Interviewer: Which surface of the target does this minibinder cover?

Designer: An exposed strand and a neighbouring arginine-rich loop on a nitroreductase from Actinomycetes. Every structure and binding effect discussed here is a computed prediction, not a measurement.

Interviewer: The target sequence is: MDPDHSPGEATRAALTRSQLIDLTTTGRRTGRRRRIEIFLHHDNGQLFITGMPRADRTRDWIHNIEADPHVVVHLKQSVVVDVPATARVVTDPDERRPFIEAAARRWRRTDVPEMLRYSPLIVLTVDDSSDH

The 86-residue starting binder, our first reference, is: MSTKEKEKLFISAVEKVAKEKGAKIEVISPREAKLGDYKIYLVYGAGQFLEDYIEVYDEDPDNPLYQFRLRDGFNDDQLKHLRELN

The two are predicted to dock like this:
């Protein structure tokens, strides 16, 4: 199929914007798809998802991703498209810092030490099995 | 939107979908309904920005099948997810 610039370019451009998406993960207990609405961050060419530092909270989507890292990013704002991706849970403090600081800046947070310690963090890489 | 308005919106949307599907519905409270074997909840202030959510649970009580924001009415995409429930 001859690639054109419209769908691939629009998707790539949309992925450079932080936005509200749906994320589909595979439920660790059932193997069935779970679909949640969540905020996708973009910063410096990287896509990531984080949240508030809730030390006493389990994040189901983190546990799902730990069991199966394959996810679908459902863009639903100006561009409506499903984007297969691979998620990686980031635990290394030095790697976490720039992502957490970017989110804290966006959200005007002052509890950055707690976010560095307790916030969930995944980094997403778009699956590209079809190149144009 | 007031709490009562949110609860009315929630129940109306679930009842609408149940009617469309010919499905059995049980309204347990203003914020909880059962549609067939699925449990559907209106959950206040669950998001990091205090958004209200709709959560749909299947057999896994710890891992919602769907979780999405409450709006001033369910859009077609959100109603689609409820309509797809068996």
């Amino acid at each position: 199929m001859d690639p054109d610039h419209s769908p691939g370019e629009a998707t790539r451009a949309a992925l450079t914007r932080s936005q509200l998406i749906d994320l589909t993960t595979t439920g660790r207990r059932t193997g069935r798809r779970r679909r949640i609405e969540i905020f996708l961050h973009h910063d410096n060419g990287q896509l990531f998802i984080t949240g508030m530092p809730r030390a006493d909270r389990t994040r189901d989507w983190i546990h799902n991703i730990e069991a199966d890292p394959h996810v679908v990013v459902h863009l639903k704002q100006s561009v409506v498209v499903d984007v297969p991706a691979t998620a990686r849970v980031v635990t290394d403090p030095d790697e976490r810092r720039p992502f957490i600081e970017a989110a804290a800046r966006r959200w005007r947070r002052t509890d950055v030490p707690e976010m560095l310690r307790y916030s969930p963090l995944i980094v997403l890489t778009v699956d590209d099995s079809s190149d144009h | 939107m007031s709490t009562k308005e949110k609860e009315k919106l929630f129940i109306s949307a679930v009842e609408k979908v149940a009617k469309e599907k010919g499905a059995k519905i049980e309204v347990i409270s203003p914020r909880e309904a059962k549609l067939g074997d699925y449990k559907i909840y209106l959950v206040y202030g669950a998001g990091q920005f205090l958004e209200d959510y709709i959560e749909v649970y299947d057999e896994d009580p710890d891992n919602p099948l769907y979780q999405f924001r409450l709006r001033d009415g369910f859009n077609d995409d959100q109603l689609k997810h409820l309509r797809e429930l068996n």

What does the substitution N63Y do?

Designer: Binder N63, in a loop, lies against target R34 and D60 and hydrogen-bonds to target R34 and N64. Tyrosine brings a large predicted loss. No reliable pose emerges, so I can only infer that the ring is too bulky here.

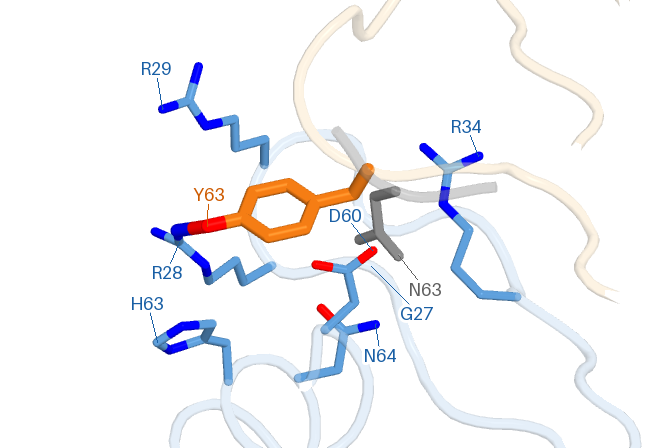
N63Y near target R34, D60 and N64, with the old side chain gray, the new one orange and target residues blue. In every panel, a dashed line is a polar contact in that particular model; some don't hold up in repeat predictions, and the text doesn't count them.

Interviewer: And Q67E/H81Y?

Designer: Binder Q67 pairs its strand backbone with target R35 and E37, while helix residue H81 rests on target R35. The score is essentially unchanged, and the reference stays. E67 keeps the pairing but nears the like-charged target D60, and Y81 hydrogen-bonds to target D22 and K76. These effects may cancel.

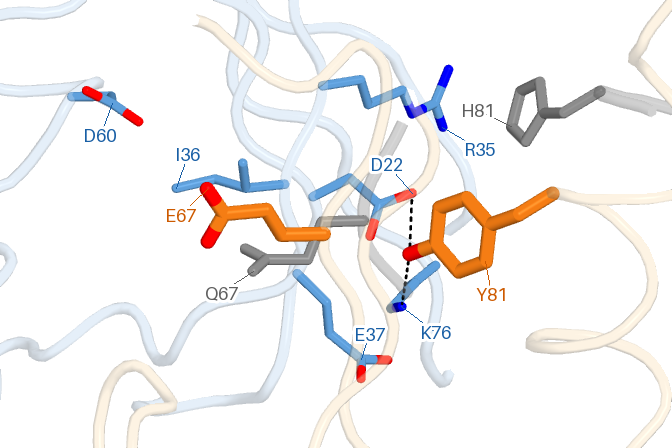
Q67E/H81Y with target D22, R35, E37, D60 and K76.

Interviewer: What about G45N?

Designer: Binder G45 sits in a strand with no lasting target contact. The variant is inferior by the score. It cannot be placed with confidence, so contacts offer no explanation.

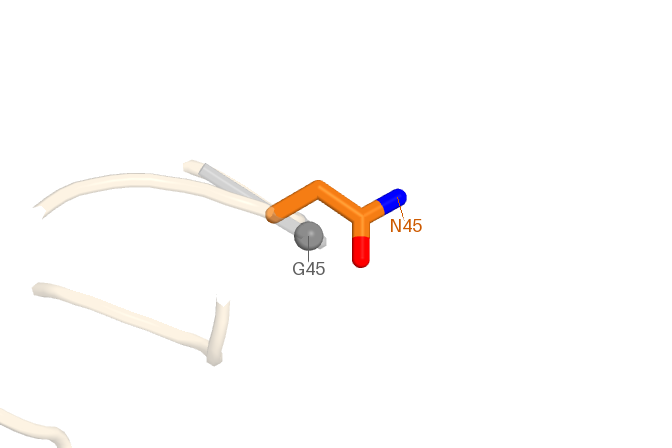
G45N laid onto the reference pose, with no target residue near enough to draw.

Interviewer: How does D58N/N63Y fare?

Designer: Binder loop residue D58 forms salt bridges with target R32 and R34, and N63 touches target R34, D60 and N64. The predicted loss is large, again without a trustworthy pose. Tyrosine alone already does comparable harm, so this round says little about D58N.

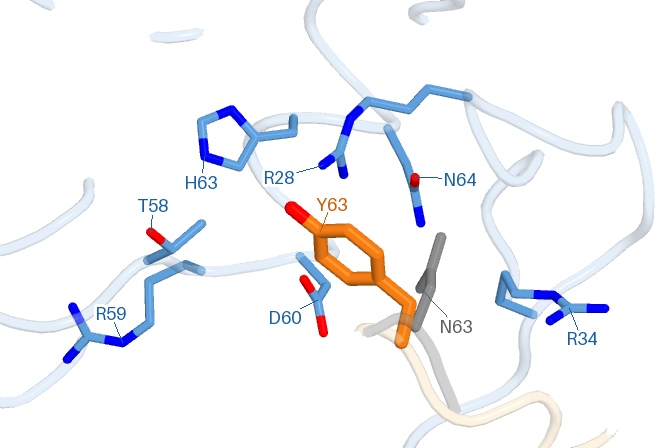
N63Y laid onto the reference pose, near target R28, R34, D60 and N64.

Interviewer: And E51A/N63D?

Designer: Binder E51, in a strand, has no regular target partner, while N63 is that same asparagine beside target R34. This is a large predicted gain, and the pair enters the reference. D63 keeps the asparagine's contacts and adds a salt bridge to target R34. A51 still touches nothing steadily, and binder F49 now reaches target F39. Adding negative charge without bulk plausibly suits the arginines, though neither substitution is tested alone.

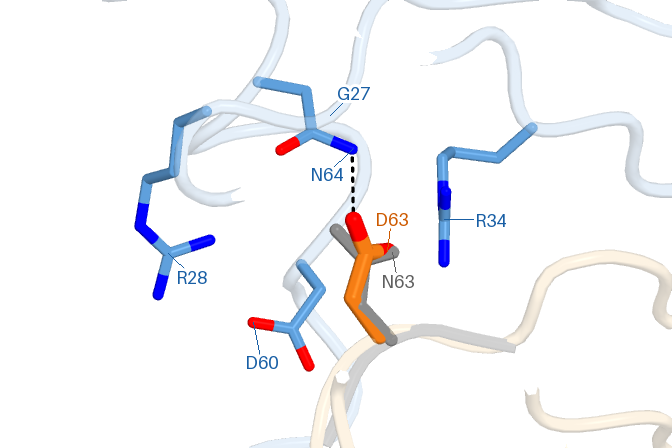
N63D among target R28, R34, D60 and N64.

Interviewer: What happens with F68D?

Designer: Binder F68, on the pairing strand, only grazes target E37. Aspartate is far inferior by the score. It forms a salt bridge with target K76 but sits near the acidic target D22 and E37, and binder Y66 comes off target R35. Repulsion probably outweighs the new attraction.

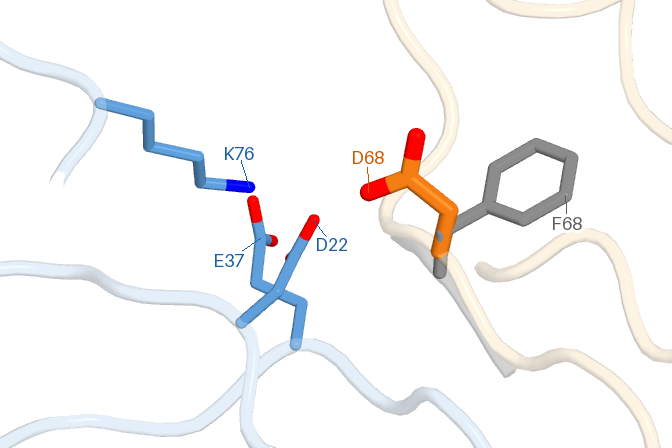
F68D with target D22, E37 and K76.

Interviewer: And D62N?

Designer: Binder D62, in the acidic loop, makes a salt bridge with target R29. The prediction is about level, so D62 stays. N62 merely brushes target R29 and D60. The bridge may be dispensable because the binder's own D60 also engages that arginine.

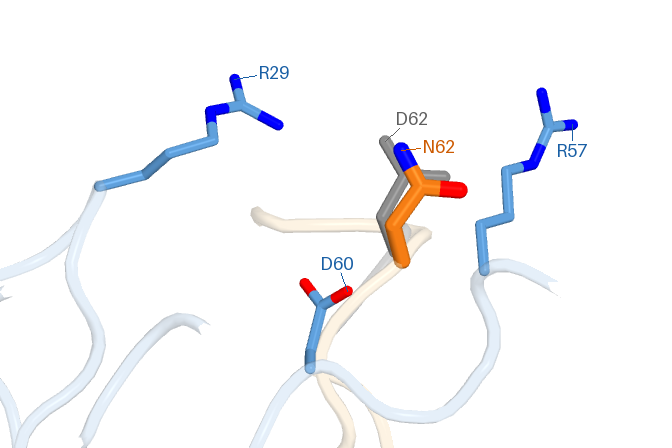
D62N near target R29, R57 and D60.

Interviewer: What does F68Y give?

Designer: It replaces that phenylalanine at the fringe of target E37. The variant is superior by the score and becomes the reference. Y68 itself still hardly meets target E37, but elsewhere the backbones of binder G47 and Q48 hydrogen-bond to target R59, and binder F49 settles against target M52. The benefit may come from a shift in seating, as the local contacts don't explain it.

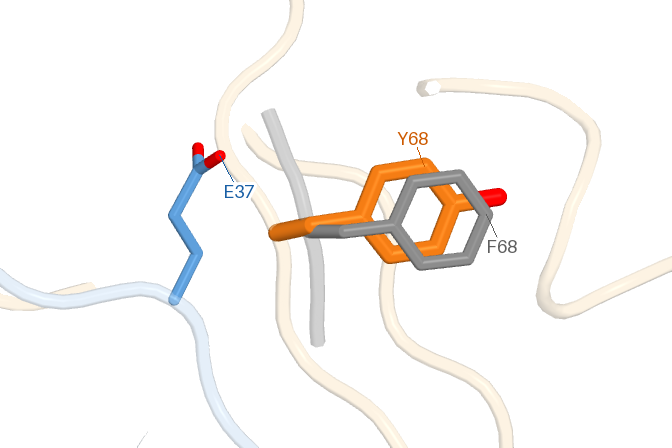
F68Y beside target E37.

Interviewer: How about D58N/Y66W?

Designer: Binder D58 pairs with target R32 and R34, and strand residue Y66 leans on target R35. A large predicted loss follows. W66 keeps that packing, but N58 loses its partners, and nearby binder residues slip from target R29 and T30. I suspect the missing charge, although tryptophan may contribute.

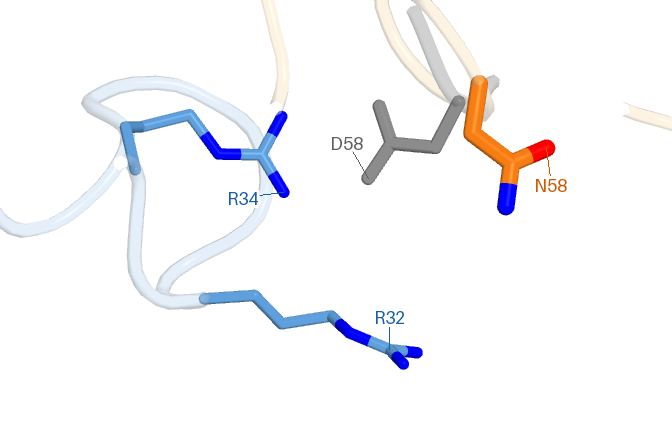
D58N with target R32 and R34.

Interviewer: And F49H?

Designer: Binder F49, in a loop, nestles against target M52 and W107. Histidine is inferior by the score. It retains only the tryptophan contact, and binder G45 and Q48 lose backbone hydrogen bonds to target R54 and R59, respectively. A smaller, more polar ring likely fills this hydrophobic patch less well.

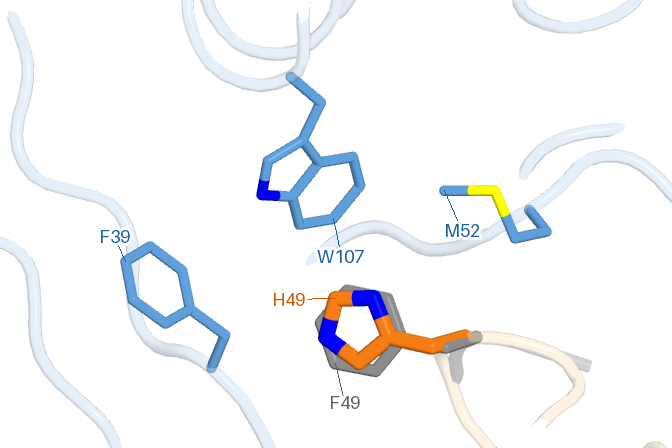
F49H with target F39, M52 and W107.

Interviewer: What comes of Q48I/R71N?

Designer: Both are loop positions. Binder Q48 lies against target I38 and F39 and hydrogen-bonds with target F39, T50, M52 and R59, while binder R71 forms a salt bridge with target E37. The result is a predicted loss. I48 instead touches target M52, W107 and R109, and N71 has no stable partner. Isoleucine cannot supply glutamine's side-chain hydrogen bonds, but the lost bridge could matter too.

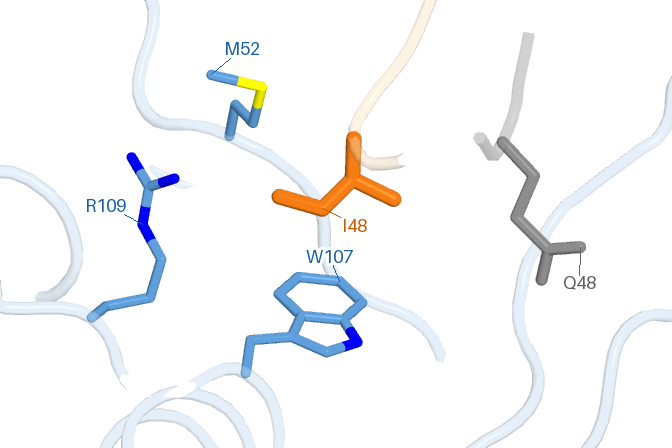
Q48I near target M52, W107 and R109, with the old binder laid onto the new pose.

Interviewer: And F49R/D58P?

Designer: Binder F49 covers target M52 and W107, and D58 engages target R32 and R34. By the score this pair is far inferior, and its placement is uncertain. Putting charge on a hydrophobic patch or swapping a loop acid for rigid proline could each be responsible.

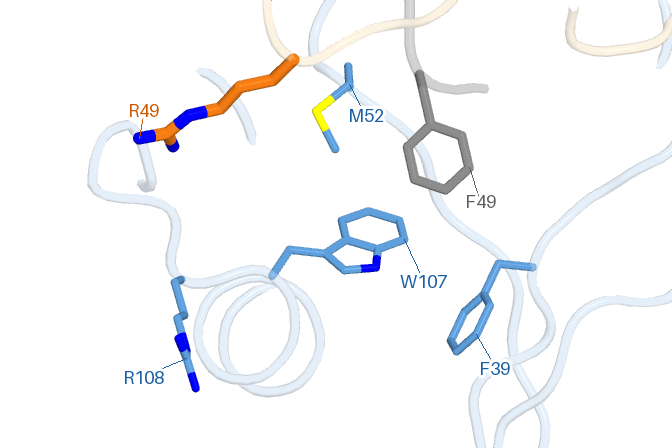
F49R laid onto the reference pose, near target F39, M52, W107 and R108.

Interviewer: What about F49L/L50V?

Designer: Beside binder F49 on its hydrophobic patch, strand residue L50 rests against target M52 and R54. Together the substitutions give a predicted loss. Neither new residue holds a target contact, and the backbone bonds from binder G47 and Q48 to target R59 disappear. Hydrophobicity alone seems insufficient without the size and shape to reach.

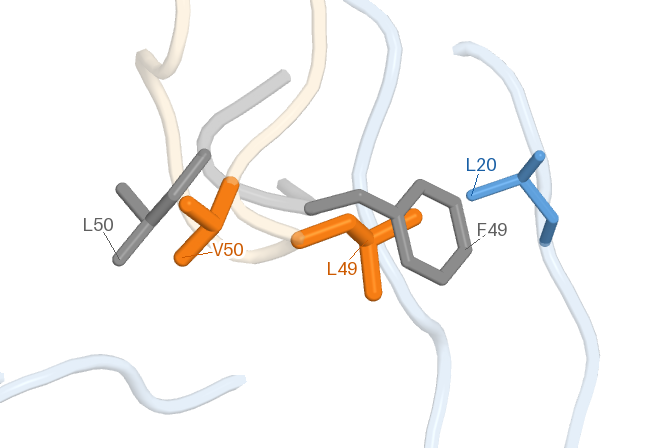
F49L/L50V with target L20, the old binder laid onto the new pose.

Interviewer: How does L50E/R71T do?

Designer: Binder L50 touches target M52 and R54, and R71 pairs with target E37. Here the predicted loss is large. E50 just skims target M52, T71 makes no lasting contact, and backbone bonds to target M52, R54 and R59 go. Glutamate apparently cannot replace leucine's packing even with arginines nearby, though R71T may share the blame.

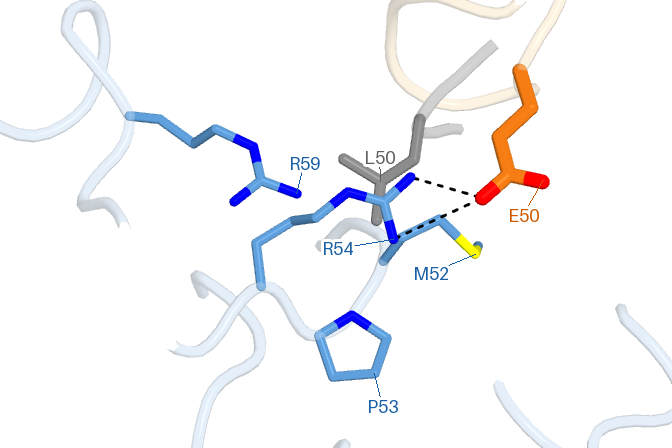
L50E with target M52, P53, R54 and R59.

Interviewer: And G45N/Q78M?

Designer: In this reference, binder G45 hydrogen-bonds through its backbone to target R54, while helix residue Q78 has no steady partner. The pair yields a predicted gain and is carried forward. N45 keeps the backbone bond, and M78 remains without a partner. Binder D63 trades its salt bridge from target R34 to R28, and binder D77 gains one with target K76. Since G45N alone is inferior in the starting design, either M78 or the intervening substitutions may make the difference. The contacts don't settle which.

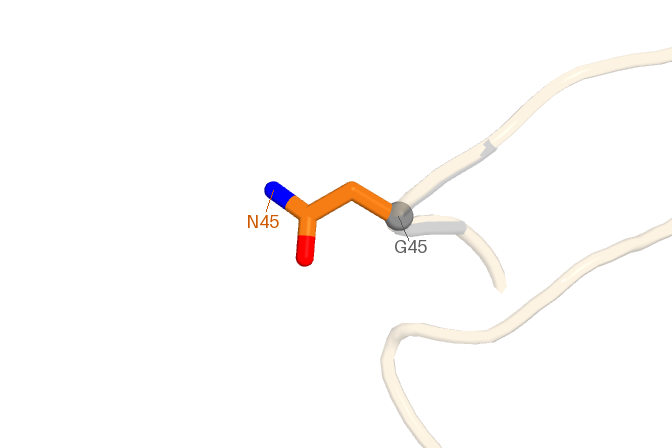
G45N, with no target residue close enough to show.

Interviewer: What does D60P/Y66F do?

Designer: The binder's D60, in the acidic loop, forms a salt bridge with target R29, and Y66 lies on target R35. This variant is inferior by the score. F66 preserves the packing, but P60 loses contact, and binder E59, D62 and P64 lose packing against target T30, R29 and D60, respectively. Proline probably reshapes the loop as well as removing charge, though its effect is not isolated.

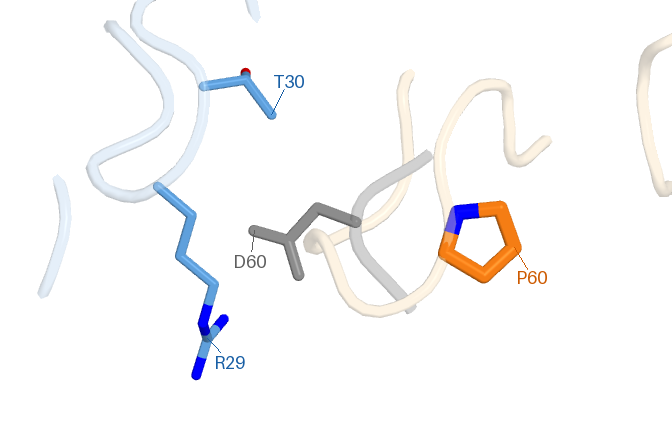
D60P near target R29 and T30.

Interviewer: Which design comes out best overall?

Designer: The one carrying G45N/E51A/N63D/F68Y/Q78M. It is far superior to the start by the score, with a confidently predicted interface.

Its sequence is: MSTKEKEKLFISAVEKVAKEKGAKIEVISPREAKLGDYKIYLVYNAGQFLADYIEVYDEDPDDPLYQYRLRDGFNDDMLKHLRELN

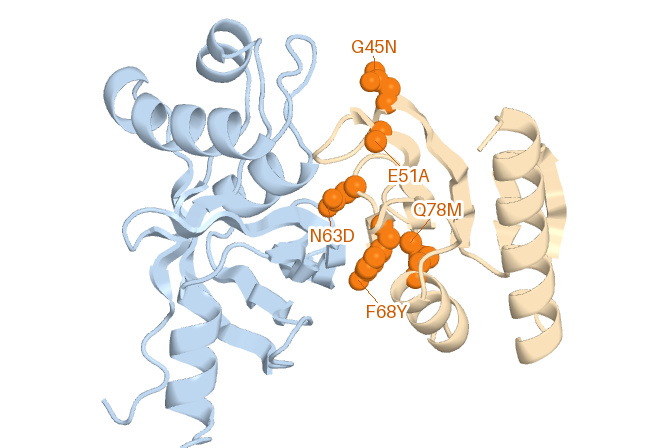
The whole final complex, with the target pale blue, the binder pale orange and side chains that differ from the start as orange spheres.

Interviewer: So what does this target want from a binder?

Designer: The predictions favor an acidic loop facing target R28, R29, R32 and R34, with aspartate at binder positions 58, 60 and 63 and glutamate at 59, while position 62 tolerates asparagine. Beside it, binder L65 and Q67 pair through their backbones with the target strand. Near target D22 and E37 the charge preference changes: binder Y68 hydrogen-bonds to the former in the final model, and binder R71 forms a salt bridge with the latter. Around target F39, M52 and W107, the models favor glutamine at binder position 48 for hydrogen bonds, with phenylalanine at 49 and leucine at 50 for packing.

Single substitutions argue against tyrosine at binder position 63, aspartate at 68 and histidine at 49. Paired ones suggest, less certainly, avoiding proline in the acidic loop, loss of charge at 58 or 71, isoleucine at 48, and smaller or charged side chains at 49 and 50.